# Substitutions in a minibinder against a bacterial fasciclin-repeat protein

The target was an uncharacterized bacterial surface protein containing fasciclin (FAS1) repeats.

Target sequence, possibly a single domain: MKKFVMGSVVAMTVALASFGASAKNIVEMAAEAGSFNTLIAAAKAAGLADALATSENLTVFAPTDEAFAKLPAGTVETLLKPENKDQLVAILSYHVVPRKLTSDMLPGRKIAVRTIKPTKDRTLSVKKSHGRVSVDNASVVKADIMASNGVIHVIDEVVLPSK

Starting minibinder: DLYEEVKKKFRKKFKELNPNIDISDEEFDKFFKWMVENQKGEDSVLEYLIALEKEEDKELLFMPDFLEVYKESQQ

The two are predicted to dock like this:
Amino acid sequence: MKKFVMGSVVAMTVALASFGASAKNIVEMAAEAGSFNTLIAAAKAAGLADALATSENLTVFAPTDEAFAKLPAGTVETLLKPENKDQLVAILSYHVVPRKLTSDMLPGRKIAVRTIKPTKDRTLSVKKSHGRVSVDNASVVKADIMASNGVIHVIDEVVLPSK
Amino acid sequence: DLYEEVKKKFRKKFKELNPNIDISDEEFDKFFKWMVENQKGEDSVLEYLIALEKEEDKELLFMPDFLEVYKESQQ
Repeated sequence: MKKFVMGSVVAMTVALASFGASAKNIVEMAAEAGSFNTLIAAAKAAGLADALATSENLTVFAPTDEAFAKLPAGTVETLLKPENKDQLVAILSYHVVPRKLTSDMLPGRKIAVRTIKPTKDRTLSVKKSHGRVSVDNASVVKADIMASNGVIHVIDEVVLPSK
Repeated sequence: DLYEEVKKKFRKKFKELNPNIDISDEEFDKFFKWMVENQKGEDSVLEYLIALEKEEDKELLFMPDFLEVYKESQQ
């Protein structure tokens, strides 16, 4: 009986294997999760959504809607204004790394990781300690969500570039 | 001495892995010294060098990113 239960779980898992890692890009997976509505809206307003959906070998440090809510009141609304598009692009591109980085690739020390941010101060400080990953001031709360074109790491705060 | 051995090994491997990065031996050595000083934290230089060698492949993977931080710090 135990073998049949394991077989059923494996078969169900195999039937679902195409849902995330092989069939859905980063944008589709974030949309299905339902917790990244602000991120998706901001990515569209910044003109980054197509790049996130189609570029290969990306890593996205994805703040949840709750992470965006920790920003001062009115911040997201202000950033979404058309006159602030360059600042919105800088902030969002700072969450995107142009290489596929799973958590097991990280050494046990603080490292610098380049982002796609177009202007300087584009490197994140990433630290793995005792199996936990932090990115600048944010904590990774769920790592290694595999999409067809890269990896999503869920973070609990928005990371802001210093420049 | 261990510092020189690790530095020379990492210089060679960095250049092999990143042939499109134009960096002299002298500039690499300044960068490597800066990296050791800025990343060792409370560890001794010896402890840091041992940690670098323990996870050499992972550390080398991110050294181009550190080089960008170093170059920005020199501006």

All structures and binding outcomes here were predicted by computer, not measured.

## Helix 3 and the target strand from Ile111 to Arg114

The first variant combined F62M, P64E, D65Y and F66A in binder helix 3. Phe62 had rested against target Arg99, Leu101, Pro107, Ile111 and Val113, Pro64 had grazed Arg114, and Phe66 had covered Ile111 and Ala112. Asp65 had lain along target Ala112 to Arg114, forming salt bridges with Arg99 and Arg114 and a hydrogen bond to the Arg114 backbone.

Computed binding was weaker than for the starting design, which remained the incumbent, the best design so far. No reliable pose emerged, and no single substitution could be blamed.

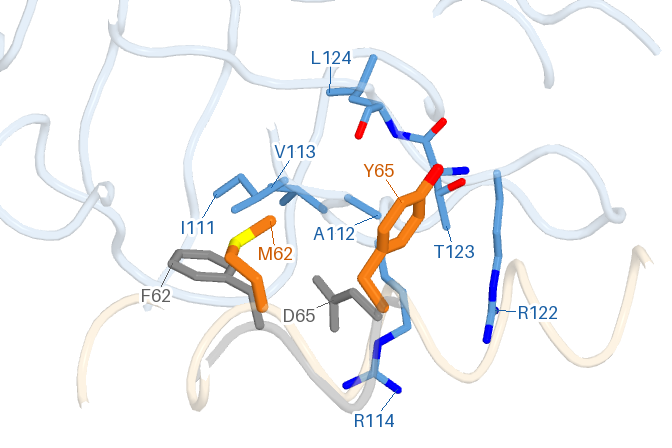
F62M and D65Y overlaid on the earlier pose near target Ile111 to Arg114, with old side chains gray, new ones orange and target residues blue. Dashes in these pictures mark polar contacts in a single prediction; some don't hold up in repeat predictions, and the text doesn't count them.

D65V changed only the aspartate that paired with target Arg99 and Arg114. This variant was likely a far looser binder than the incumbent, and it could not be placed with confidence. Valine is close to aspartate in size but has no carboxylate, suggesting that the charge and hydrogen bonding mattered.

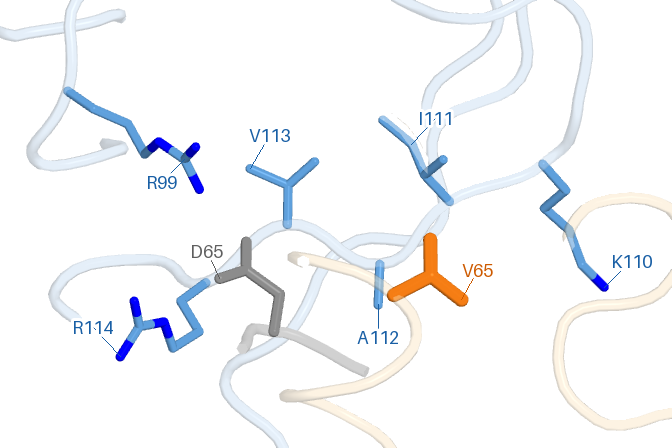
D65V overlaid on the earlier pose near target Arg99, Val113 and Arg114.

The next variant carried Y48D, E59W, D65W and E72D. Besides the Asp65 contacts, it put in play those of Tyr48 with target Arg109 and Glu59 with target Pro107, while Glu72 had sat near the like-charged target Asp121. It was predicted to bind far less strongly than the incumbent. Its pose was uncertain, though losing Asp65 plausibly contributed.

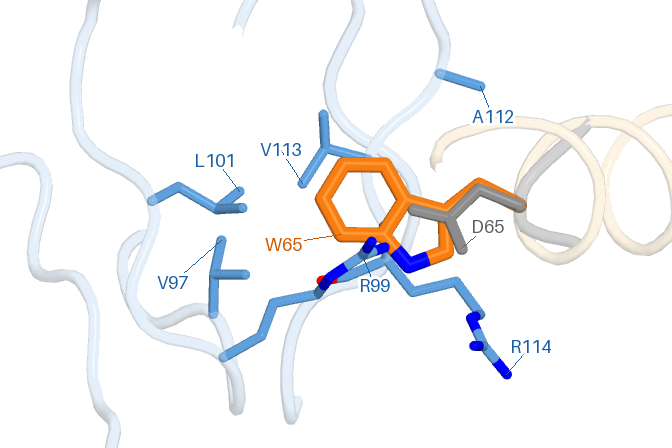
D65W overlaid on the earlier pose near target Arg99, Leu101 and Arg114.

## Around target Pro107 and Ile111

E59F replaced a helix 3 glutamate that had leaned on target Pro107. The calculation gave far tighter binding, and this variant became the incumbent. Phe59 kept the proline contact and also reached target Arg109 and Ile111, while binder Asp43 settled against Arg109. Proline, isoleucine and the hydrocarbon stem of arginine offer a largely nonpolar surface, which probably suited a phenyl ring better than a carboxylate.

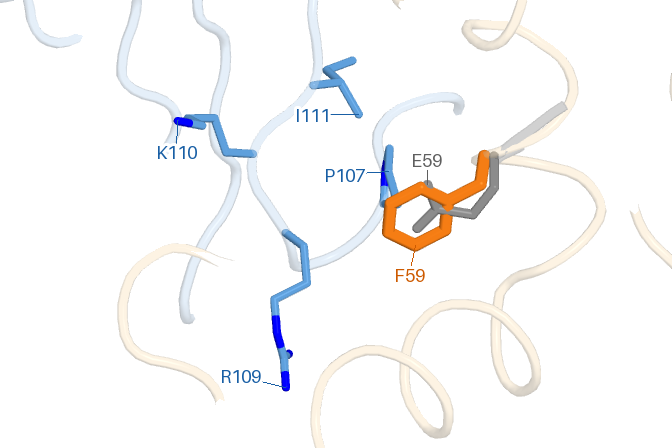
E59F beside target Pro107, Arg109 and Ile111.

F66Y added a hydroxyl to the binder ring lying over target Ile111 and Ala112. The likely result was a far looser binder than the incumbent. Tyr66 kept both contacts and made hydrogen bonds to the backbone of target Lys110 and Ile111, but binder Asp43 lost its packing against Arg109. A hydroxyl must shed water to enter an interface, and the new bonds may not have repaid that cost.

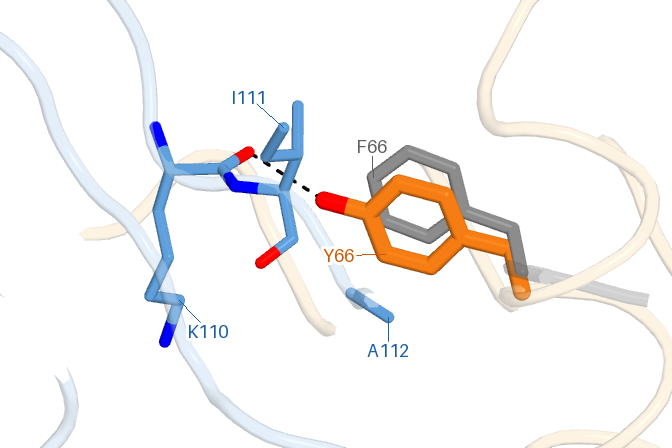
F66Y beside target Lys110, Ile111 and Ala112.

## Helix 3, on and off the contact face

I50E altered a helix 3 isoleucine that had no lasting contact with the target. The variant was modelled as binding less strongly than the incumbent. Glu50 made no lasting contact either, so the interface did not explain the result.

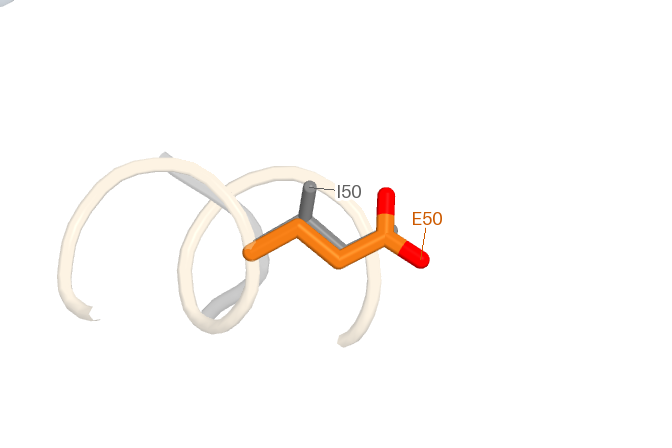
I50E, with no target residue near enough to draw.

D65Q exchanged an acid for a longer, neutral amide. In the incumbent, Asp65 formed a salt bridge with target Arg99, touched Ala112 and Val113, and hydrogen-bonded to the Arg114 backbone. Computed binding was far weaker. The binder took a different pose, with Gln65 against target Gly47 and Leu48 and hydrogen-bonded to the Gly47 backbone. Together with D65V, this suggested that Asp65 helped anchor the helix at its original site.

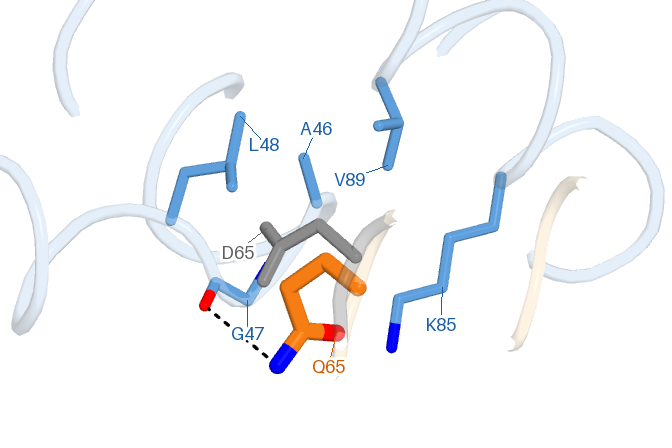
D65Q near target Gly47 and Leu48, with the old binder overlaid on the new pose.

## Target Asp104 to Lys110 and the neighboring strands

D43Q, A51H, E55F and K58I came together. Asp43, in a binder loop, had formed a salt bridge with target Arg109, which Ala51 also touched. Glu55 and Lys58 had hydrogen-bonded to the backbones of target Gly108 and Asp104, respectively, and both had touched Pro107.

This variant probably bound far more loosely than the incumbent, and no dependable pose was found. Phenylalanine and isoleucine side chains cannot supply those hydrogen bonds, nor glutamine a salt bridge, but the effects could not be separated.

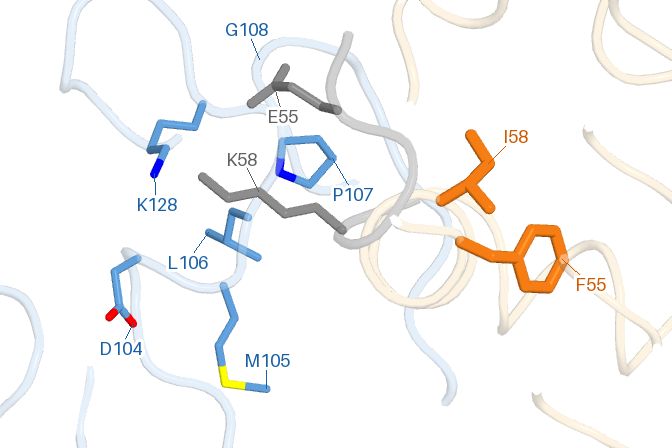
K58I and E55F overlaid on the earlier pose near target Asp104, Pro107 and Gly108.

Another variant combined F10M, Q39M, F59R and F66N. Phe10 in helix 1 had no persistent target contact, and Gln39 in helix 2 only brushed target Lys110. Phe59 and Phe66 had between them covered target Pro107, Arg109, Ile111 and Ala112.

The variant was expected to bind far less strongly than the incumbent. Met10 stayed out of contact, and Met39 grazed target Ile111. Arg59 kept its position's contacts but brought positive charge close to target Arg109, while Asn66 lost Ile111 and hydrogen-bonded to the Ala112 backbone. Binder Asp43, Ala51 and Asp65 also lost packing. Repulsion and reduced nonpolar contact may both have contributed.

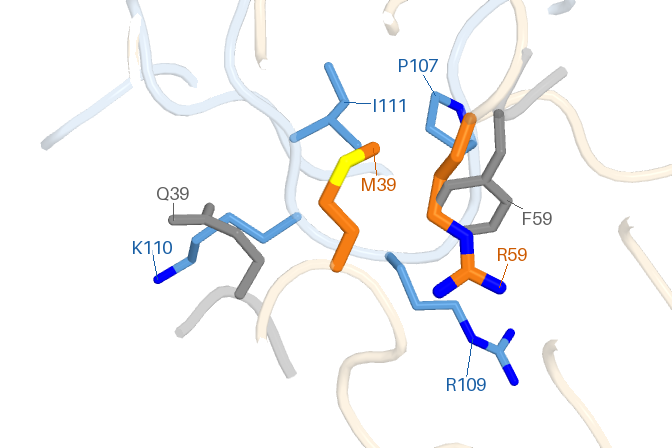
F59R and Q39M beside target Pro107, Arg109, Lys110 and Ile111.

E55A, K58S, E68W and V69E spanned much of helix 3. Glu55 and Lys58 had bonded to the target backbone, Glu68 had formed salt bridges with target Arg114 and Arg122, and Val69 had touched target Thr123. The prediction was far weaker binding, without a trustworthy pose. Removing polar links on both sides of the central phenylalanines was a plausible cause.

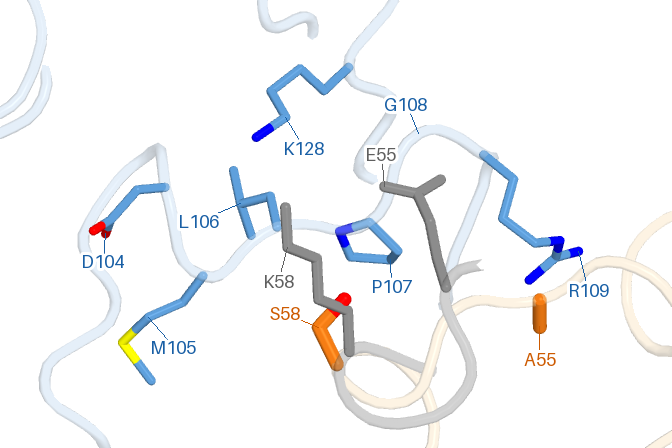
K58S and E55A with target Asp104, Pro107 and Gly108.

## Beside target Arg99

L61D put an acid in place of a helix 3 leucine whose backbone hydrogen-bonded to target Arg99. Binding was likely far looser than the incumbent's, even though Asp61 formed a salt bridge with that arginine. Salt bridges near solvent often yield little, and aspartate favors a helix less than leucine does, so the exchange may have been a net loss.

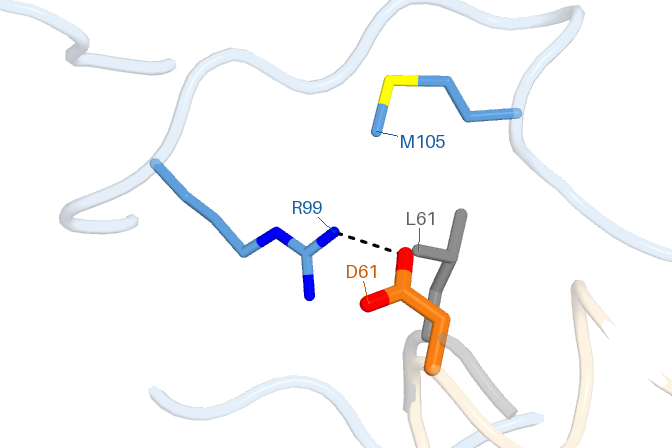
L61D beside target Arg99 and Met105.

L61E replaced the same leucine beside target Arg99 with a longer acid. This variant was predicted to bind far less strongly than the incumbent. Glu61 lay against Arg99 and formed a salt bridge with it, while binder Asp65 lost its own. Competition may have mattered here, but Asp61 had not broken that bridge. An explanation covering both acids was that extra negative charge one turn from Asp65 was unfavorable.

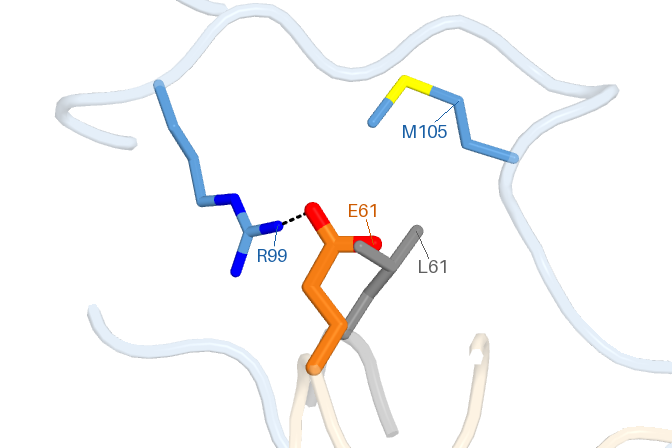
L61E beside target Arg99 and Met105.

## Facing target Pro107 to Ile111

F59Y added a hydroxyl to the binder ring that met target Pro107, Arg109 and Ile111. Computed binding was far weaker, and the variant could not be positioned reliably. The site may have lacked room or a polar partner for the hydroxyl.

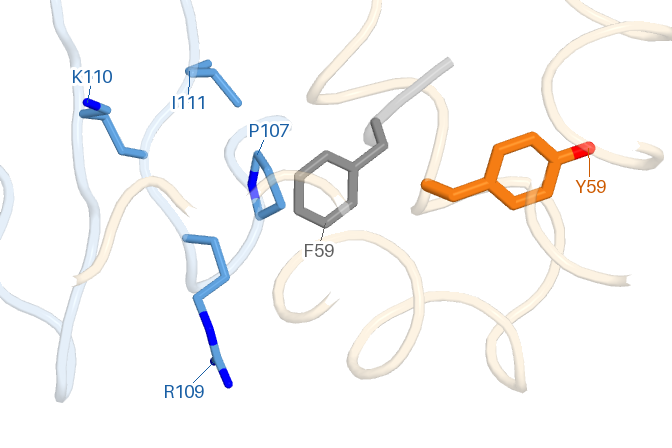
F59Y overlaid on the earlier pose near target Pro107, Arg109 and Ile111.

L17K, K30E, Q39Y and E56M were spread over the three binder helices. Gln39 had lightly touched target Lys110, while Leu17, Lys30 and Glu56 had no sustained target contact.

The variant was likely a tighter binder than the incumbent and replaced it, carrying all four substitutions forward with E59F. Tyr39 rested against target Lys110, and the other three stayed out of contact. An aromatic ring can lie favorably along a lysine's hydrocarbon chain, but Q39Y was never tried alone, so the gain belonged to the group.

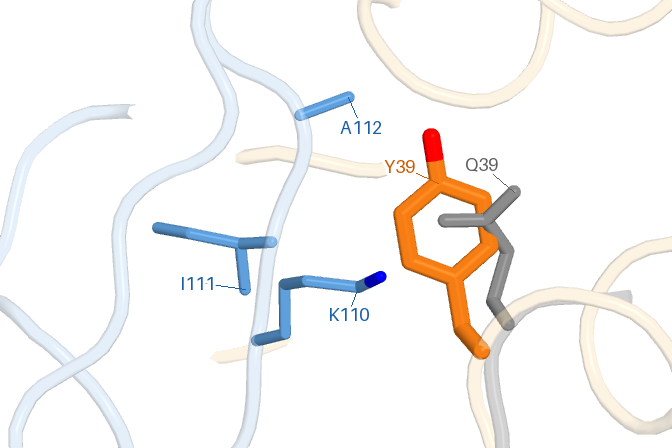
Q39Y beside target Lys110, Ile111 and Ala112.

Y39I, E55V, F59E and F66L followed. Tyr39 had touched target Lys110, Glu55 had bonded to the target Gly108 backbone, and both phenylalanines had met target Ile111. The variant was modelled as binding far less strongly than the incumbent.

Ile39 only skimmed target Lys110, Val55 and Glu59 retained just Pro107, and Leu66 just Ala112. Binder Asp65 traded its Ala112 contact for packing and a salt bridge with target Arg114. Reversing E59F probably hurt, although the other losses could have added to it.

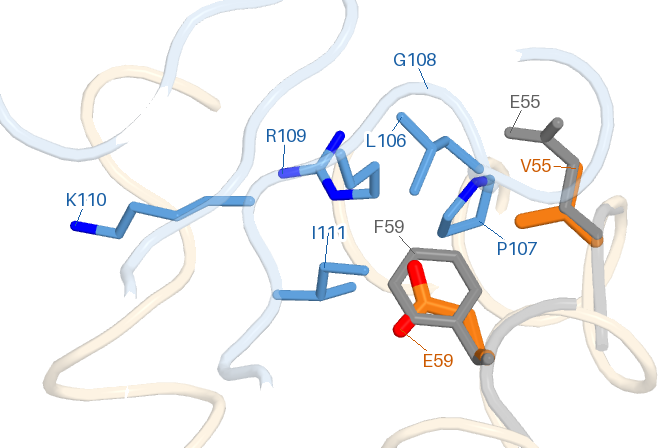
F59E and E55V beside target Pro107, Gly108, Arg109 and Ile111.

F59W enlarged the binder ring facing target Pro107, Arg109 and Ile111. The calculation gave far weaker binding. Trp59 reached the same residues and binder Asp65 gained packing against target Arg114, but binder Tyr48 lost its contact with Arg109. The bulkier indole may have disturbed the neighboring fit. With F59Y, this suggested that being aromatic was not enough here.

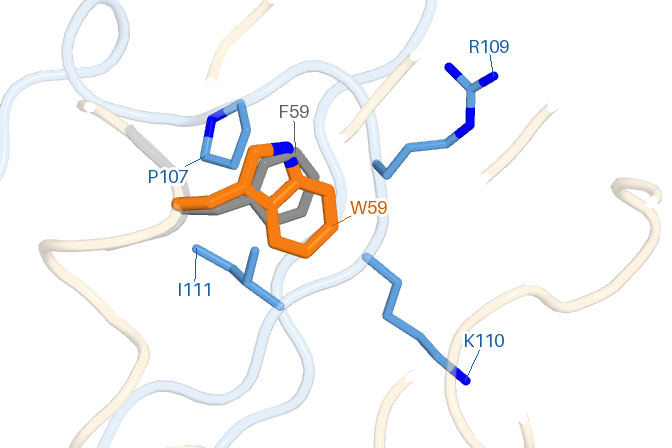
F59W beside target Pro107, Arg109 and Ile111.

## The whole interface

The best design carried L17K, K30E, Q39Y, E56M and E59F. It was predicted to bind far more tightly than the starting design, with a confidently modelled interface.

Final sequence: DLYEEVKKKFRKKFKEKNPNIDISDEEFDEFFKWMVENYKGEDSVLEYLIALEKEMDKFLLFMPDFLEVYKESQQ

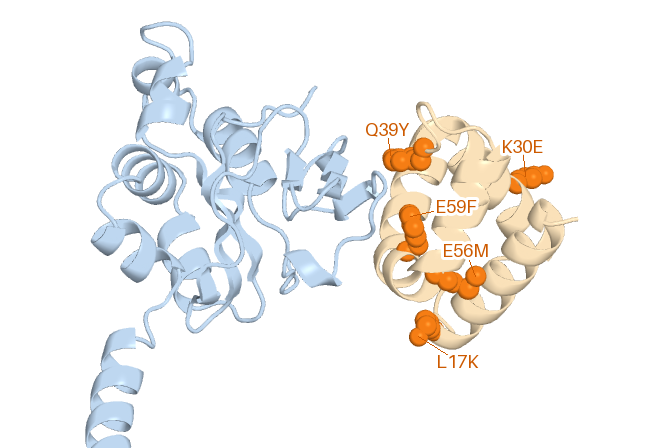
The final complex, with the target pale blue, the binder pale orange and side chains that differ from the start as orange spheres.

The predictions favored a binder presenting Phe59, Phe62 and Phe66 to the nonpolar surface around target Pro107 and Ile111, with Asp65 linking target Arg99 to the Arg114 backbone. Single substitutions supported phenylalanine at 59 and 66 and aspartate at 65. Phe62 was changed only alongside other residues, so its role was less certain. The same held for the binder's surrounding contacts: Tyr39 on target Lys110, Asp43 and Tyr48 on Arg109, Glu55 and Lys58 bonding to the target backbone, and Glu68 pairing with Arg114 and Arg122.

In the binder, the predictions disfavored tyrosine at 59 or 66, tryptophan at 59, valine or glutamine at 65, and an acid in place of Ile50 or Leu61. They favored well-fitted nonpolar rings with the existing polar anchors intact, and an extra hydrogen bond or salt bridge was no guarantee of tighter predicted binding.